# Side-chain replacements in a minibinder against a RelE/ParE family toxin

Target, a type II toxin-antitoxin system RelE/ParE family toxin from Anaerovibrio: MKYEVKILPQAWEDLARIMDWYRLSSSKESSLKVADNILKAISRLENFPKSGTMTPDDWLNQRGYRMVIADKHVAIYRFINEAIYVYHIFDMRQDYPEIFRHLEEE

Starting binder, 75 residues: EPYISLKEGKEIIKEIFDDPEEFIDILKASGFEITEEEEENGDKKVKSIKSQKNDDYAKKIAILAISFLPILLRQ

Computed backbone of the complex, before any changes:
């Protein structure tokens, strides 16, 4: 069964910021490759919605948040109502569990 | 809610990346209103993208273009 992946505008914006960093620090080709890797990792959820890893934050885990890891990046998602919702994409060097928890507590 | 599917987003981003200036020309010809601002270093910055049509696909294009075009128009 193939589930729909719904990516929020802010997660697309996160991807754009990540690609910008790679374009400026390396090349346009590197930015396209990193975006492709992230989106391919997210696409696997279409067939395996529960395949993501738990977050480092228990509060988020209890609310159904999971992570998909693509090299140095993590996408935060939930599987609800038979669809995958991707909320944000972070660089793993950020304190992404704390950052995302504060966004969701509001 | 205004979510953008993985498939739709990948297709639009690919078109933006293939030729961002051509993509802008196509949007203008299709009735999008695009506001650009020139930065002090000579780079062009897309400030806003608005469609005269109020349909979901046009809104998705505007969201993705405003996120990705500024990146691609910088030198």
């Amino acid at each position: 069964m193939k589930y729909e992946v719904k990516i929020l505008p802010q997660a697309w914006e996160d991807l754009a910021r990540i690609m910008d960093w790679y374009r400026l620090s390396s090349s346009k080709e590197s930015s396209l490759k990193v975006a492709d890797n992230i989106l391919k990792a997210i696409s696997r959820l279409e067939n395996f919605p529960k395949s993501g890893t738990m977050t480092p934050d228990d509060w988020l885990n209890q609310r159904g948040y999971r992570m998909v890891i693509a090299d140095k990046h993590v996408a935060i998602y939930r599987f609800i109502n038979e669809a995958i919702y991707v909320y944000h994409i972070f660089d793993m060097r950020q304190d992404y569990p704390e950052i995302f928890r504060h966004l969701e507590e509001e | 809610e205004p979510y953008i599917s993985l498939k739709e987003g990948k297709e639009i981003i690919k078109e933006i990346f293939d030729d961002p200036e051509e993509f802008i020309d196509i949007l203008k010809a299709s009735g999008f209103e695009i506001t650009e601002e020139e930065e002090e270093n000579g780079d062009k910055k897309v400030k806003s993208i608005k469609s005269q049509k109020n349909d979901d696909y046009a809104k998705k294009i505007a969201i993705l273009a405003i996120s990705f075009l500024p990146i691609l128009l910088r030198q």

The site spans a target strand bearing Val5, Lys6 and Ile7, a helical stretch from Pro9 to Arg23, and further helical residues including Lys28, Leu32, Leu39 and Ser43. The binder meets it with its N-terminal loop, its first and third helices and its C-terminal tail.

All structures and changes in binding described here are computed from modelled interfaces, not measured. Each step makes two replacements in the template, the best design so far, and is compared with it.

## 1. Ser5Ala and Phe17Tyr

Predicted binding is essentially unchanged, and the starting design remains the template. Binder position 5, in the N-terminal loop, only grazes the target as either serine or alanine. In the first helix, Tyr17 keeps the phenylalanine's contacts with target Met19 and Leu32 and its backbone hydrogen bond to Lys28, and adds packing against that lysine. Retaining the aromatic ring probably makes the hydroxyl easy to accommodate.

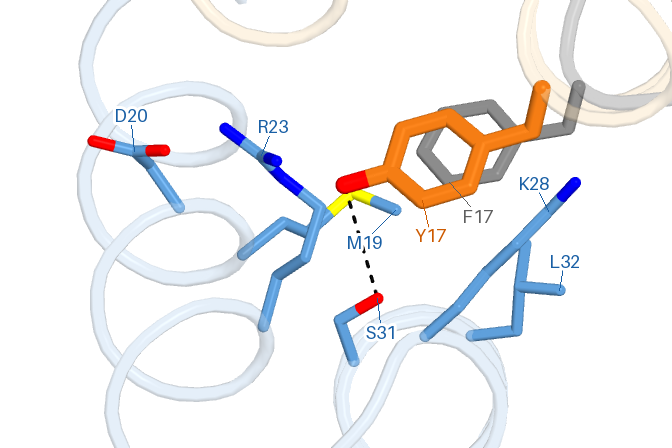
Phe17Tyr near target Met19, Lys28 and Leu32, with the old side chain in gray, the new one in orange and target residues in blue. Dashes in these pictures mark polar contacts in a single prediction; a bond that most other predictions lack is treated as absent in the text.

## 2. Tyr3Glu and Phe68Ile

This pair is computed to be unfavorable. In the loop, Glu3 still lies against target Lys6, now with a salt bridge, and also reaches target Tyr85. In the third helix, Phe68 covers target Leu15, Ala16 and Met19, whereas Ile68 retains only Ala16. Binder Phe17 also loses contact with target Leu32. The new charge pair may not compensate for the thinner nonpolar packing.

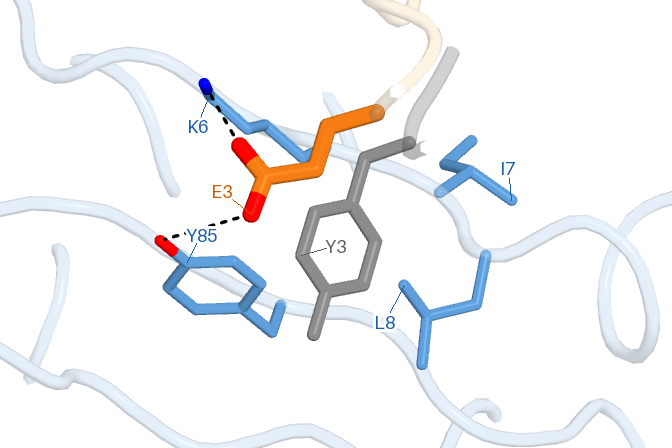
Tyr3Glu beside target Lys6 and Tyr85.

## 3. Ile4Phe and Arg74Tyr

Predicted binding is weaker. Binder Ile4 forms a backbone-to-backbone hydrogen bond with target Ile7, and both packs against target Trp12 and makes a backbone hydrogen bond to it. Phe4 holds none of these contacts. In the tail, Tyr74 gives up the arginine's salt bridge to target Asp20 and finds no stable partner. Either loss could account for the result.

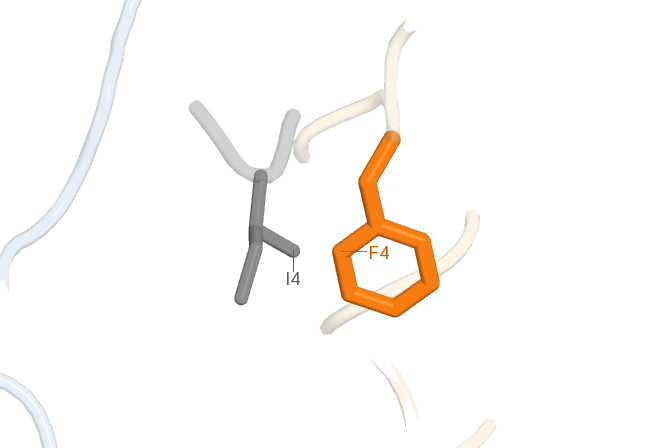
Ile4Phe, with the old binder laid onto the new pose and no target residue near enough to draw.

## 4. Leu6Lys and Arg74Tyr

Predicted binding is far weaker, and the model cannot place the binder reliably. In the template, Leu6 of the first helix pairs its backbone with target Val5 and rests its side chain against Val5, Ile7, Leu39 and Ser43. A charged lysine is probably ill suited to this largely nonpolar patch, although Tyr74 may also contribute.

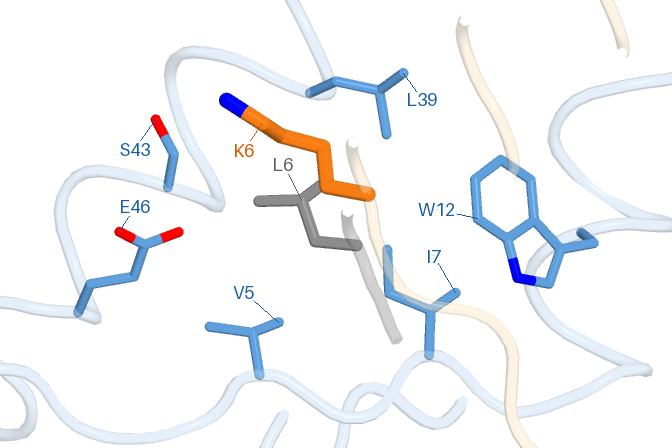
Leu6Lys among target Val5, Ile7, Leu39 and Ser43.

## 5. Leu6Arg and Ile63Leu

These replacements are computed to be strongly unfavorable. Arg6 keeps contact with target Leu39 and Ser43 and forms a salt bridge with Glu46, but loses Val5 and Ile7, including the backbone hydrogen bond. In the third helix, Leu63 only brushes target Pro9, against which Ile63 packs. The salt bridge appears a poor exchange for the lost grip on the strand.

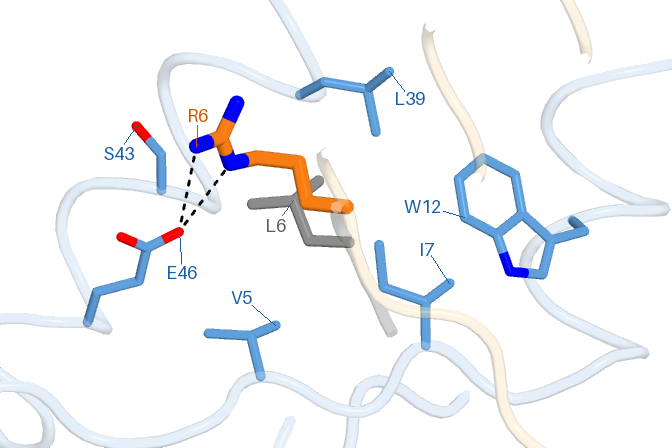
Leu6Arg with target Val5, Ile7, Leu39, Ser43 and Glu46.

## 6. Phe68Gly and Gln75Leu

Predicted binding is much weaker, with no dependable binding geometry. Glycine removes the ring that covers target Leu15, Ala16 and Met19, and its flexibility tends to destabilize helices. The binder's terminal Gln75 has no persistent target contact to lose, so position 68 is the likelier cause.

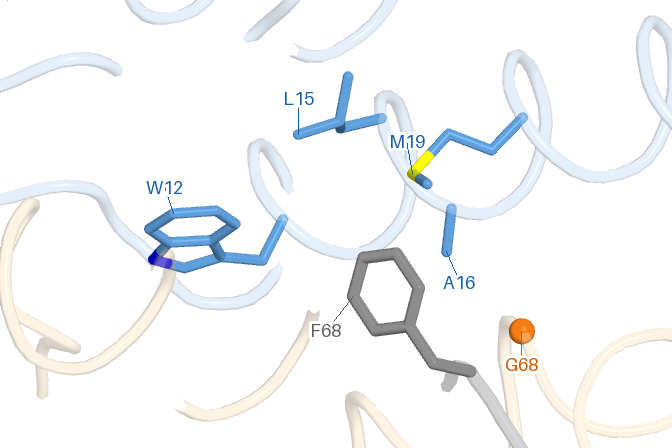
Phe68Gly opposite target Leu15, Ala16 and Met19.

## 7. Ile4Asp and Lys10Phe

The combination is computed to be highly unfavorable, and the binder's position becomes uncertain. Aspartate puts a short, charged side chain where Ile4 lies on the ring of target Trp12. In the first helix, phenylalanine substitutes a rigid ring for the flexible Lys10 that touches target Leu39. Lost nonpolar contact and crowding are both plausible explanations.

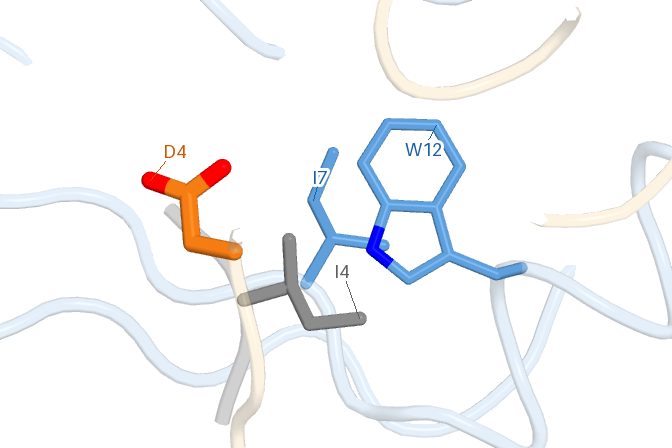
Ile4Asp next to target Ile7 and Trp12.

## 8. Ser5Trp and Phe68Ile

Predicted binding is far weaker. Unlike the serine, Trp5 engages the target, hydrogen bonding to Glu4 and packing against Glu4 and Lys6. Its neighbors suffer, however: binder Ile4 loses its hydrogen bond to target Trp12, and binder Leu6 leaves target Leu39. Ile68 touches target Trp12 and Ala16 but again misses Leu15 and Met19. The bulky tryptophan may shift the loop, compounding that deficit.

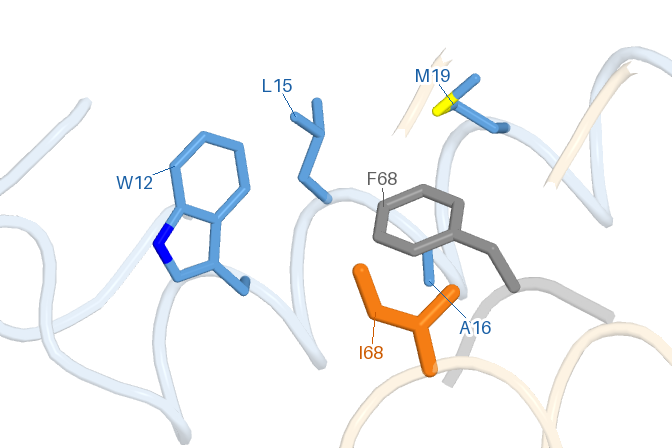
Phe68Ile facing target Trp12, Leu15, Ala16 and Met19.

## 9. Ser67Leu and Phe68Trp

Enlarging these third-helix residues is computed to be unfavorable. Leu67 packs against target Trp12, Glu13 and Ala16, where serine makes only glancing contact, and Trp68 keeps all of the phenylalanine's partners. Yet binder Ile63 loses target Pro9, binder Ile71 loses target Ala16, and the salt bridge from binder Arg74 to target Asp20 disappears. The added bulk probably keeps the helix from seating closely along its length.

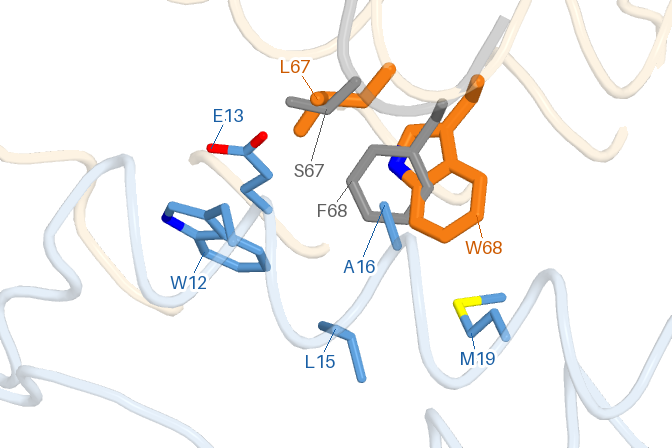
Ser67Leu and Phe68Trp against target Trp12, Glu13, Leu15, Ala16 and Met19.

## 10. Tyr3Glu and Leu64Gly

Predicted binding is much weaker, and no trustworthy complex emerges. Binder Leu64 packs against target Trp12, so glycine removes a nonpolar contact and may loosen the third helix. Glu3 is compatible with a defined complex in step 2, which suggests that Gly64 is the more disruptive replacement, though losing the tyrosine ring beside target Lys6 may add to the cost.

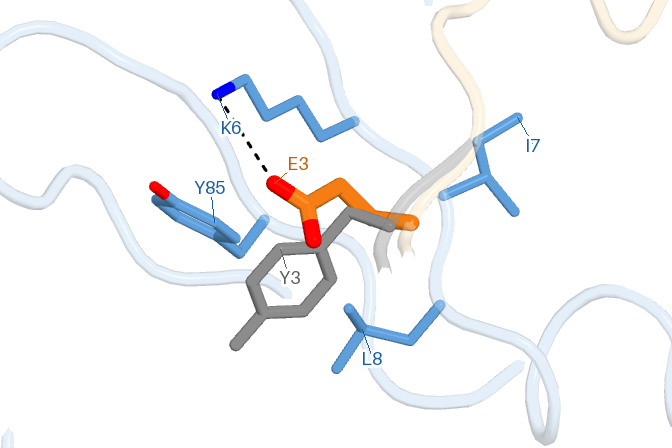
Tyr3Glu near target Lys6, Leu8 and Tyr85.

## 11. Ile4Pro and Phe17Arg

Predicted binding is weaker. Pro4 preserves the backbone pairing with target Ile7 and the packing on Trp12, but loses the hydrogen bond to Trp12. Arg17 keeps target Leu32 while giving up Met19 and the hydrogen bond to Lys28, whose positive charge may repel it. Some packing is gained elsewhere, including binder Ile71 on target Met19, but apparently too little to compensate.

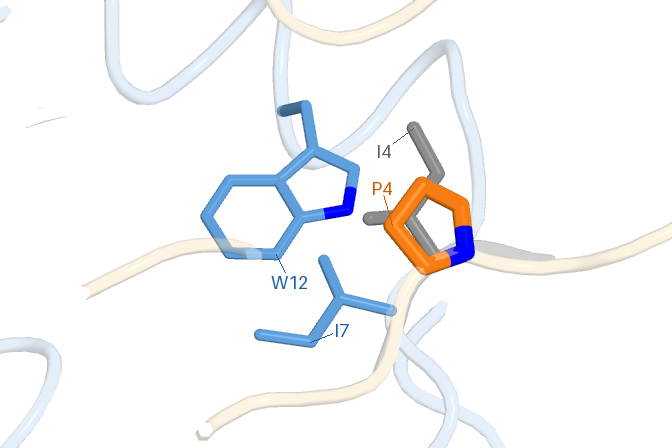
Ile4Pro alongside target Ile7 and Trp12.

## 12. Pro2Phe and Arg74Gln

Predicted binding is stronger, and this design becomes the template. In the loop, Phe2 packs against target Pro9, which the proline only skims. Arg74 pairs with target Asp20 but also sits near the like charge of target Arg23. Neutral Gln74 gives up the salt bridge and instead packs against Arg23 and hydrogen bonds to it.

Binder Phe68 also gains target Trp12, while binder Lys10 loses target Leu39 and the backbone hydrogen bonds to target Lys28 and Arg23 lapse. New packing and relief of repulsion may both help, but their shares cannot be separated.

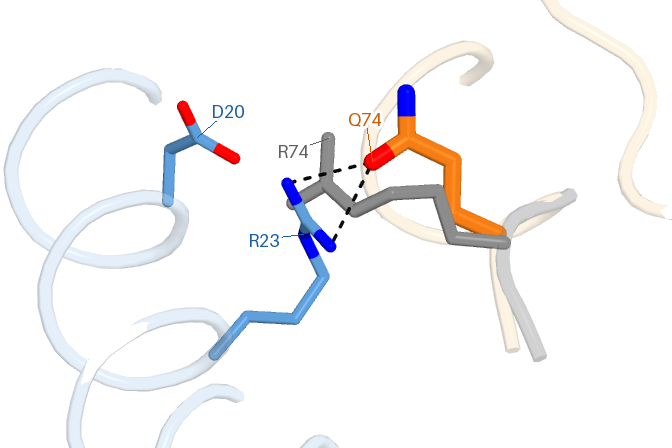
Arg74Gln near target Asp20 and Arg23, with the old binder laid onto the new pose.

## 13. Tyr3Gln and Gly9Met

Relative to the new template, this pair is computed to be strongly unfavorable, leaving the binding mode unresolved. Glutamine removes the ring that lies against target Lys6. Binder Gly9, in the first helix, just touches target Trp12, and a methionine there may collide with that large side chain.

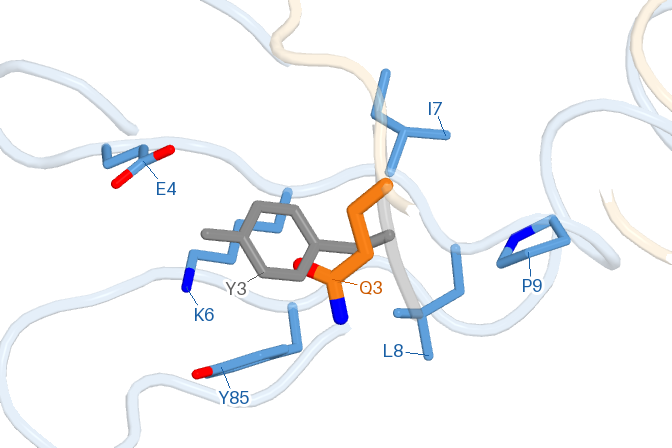
Tyr3Gln near target Lys6, Leu8 and Tyr85.

## 14. Leu6Val and Leu64Tyr

Predicted binding is far weaker, and the model finds no convincing placement. Valine is nonpolar but shorter than leucine and less suited to a helix, so it may fail to span target Val5, Ile7 and Ser43. Tyrosine at binder position 64 may be too large for the space beside target Trp12. Hydrophobic character alone seems insufficient for at least one of these positions.

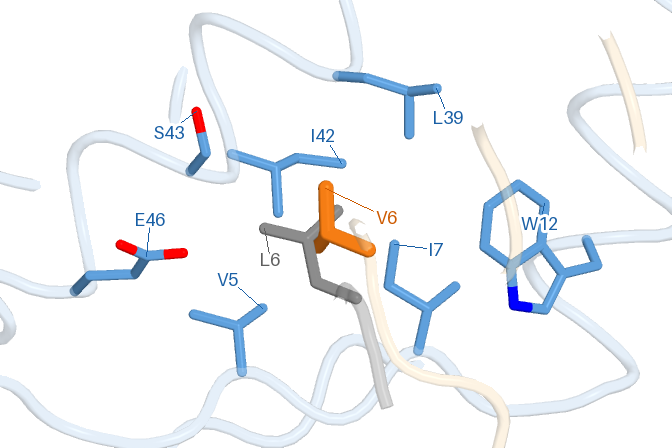
Leu6Val amid target Val5, Ile7, Leu39 and Ser43.

## 15. Phe2Val and Tyr3Glu

The two loop replacements are computed to be strongly unfavorable. Val2 retains little of the phenylalanine's contact with target Pro9. Glu3 again forms a salt bridge with target Lys6 and touches Leu8 and Tyr85, but binder Ile4 loses its hydrogen bond to target Trp12, as in step 2. Removing both aromatic rings may leave the loop less well seated.

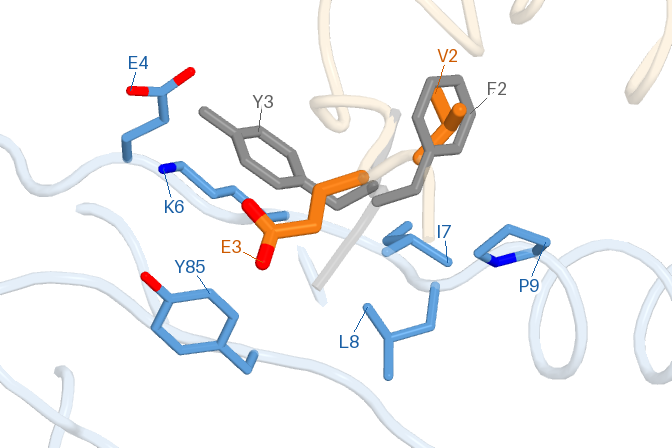
Phe2Val and Tyr3Glu along target Lys6, Leu8, Pro9 and Tyr85.

## 16. Glu1Gln and Leu72Phe

Predicted binding is stronger, and both replacements join Phe2 and Gln74 in the template. Gln1 packs against target Leu8, whereas the charged glutamate has no lasting contact. In the third helix, Leu72 scarcely reaches target Lys28 and Leu32, but Phe72 packs against Met19 and Leu32. Binder Phe17 trades target Met19 for Lys28, so the two rings appear to share this surface. Either replacement may contribute to the gain.

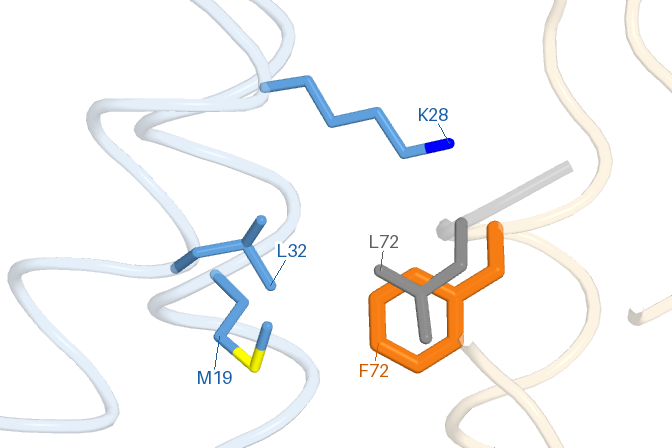
Leu72Phe beside target Met19, Lys28 and Leu32.

## The final design and what the target favors

The best design overall carries Glu1Gln, Pro2Phe, Leu72Phe and Arg74Gln: QFYISLKEGKEIIKEIFDDPEEFIDILKASGFEITEEEEENGDKKVKSIKSQKNDDYAKKIAILAISFLPIFLQQ

Its predicted binding is far stronger than that of the starting design, and its interface is modelled with confidence. In this complex binder Lys10 again touches target Leu39, while Phe2 is no longer among the clear contacts, leaving its direct role uncertain.

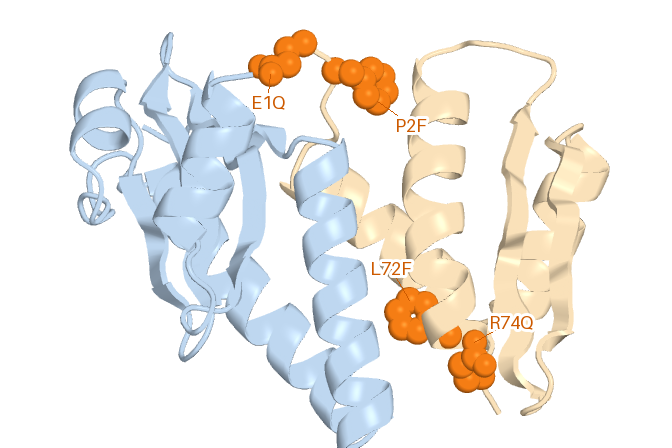
The whole final complex, with the target in pale blue, the binder in pale orange and side chains that differ from the start as orange spheres.

Because replacements come in pairs, preferences at single positions are inferences. Along the target strand, the predictions favor backbone pairing from binder Ile4 and Leu6 to target Ile7 and Val5, with leucine filling the adjoining nonpolar patch and tyrosine at position 3 lying against target Lys6. Target Trp12 is best served by closely fitting nonpolar side chains: binder Ile4, Ile13, Leu64 and Phe68.

On the helical surface, the predictions favor phenylalanine at binder position 68 over target Leu15, Ala16 and Met19, flanked by binder Ile63 and Ile71. Aromatic rings at positions 17 and 72 suit the area around target Met19, Lys28 and Leu32. At the edges, the preferred designs carry phenylalanine at position 2 and neutral glutamines beside target Leu8 and Arg23.

The predictions disfavor charged residues at binder positions 4, 6 and 17, glycine at 64 or 68, and added bulk around target Trp12, as at 9, 64 and 67. They also disfavor a new salt bridge that comes at the expense of existing packing or backbone hydrogen bonds.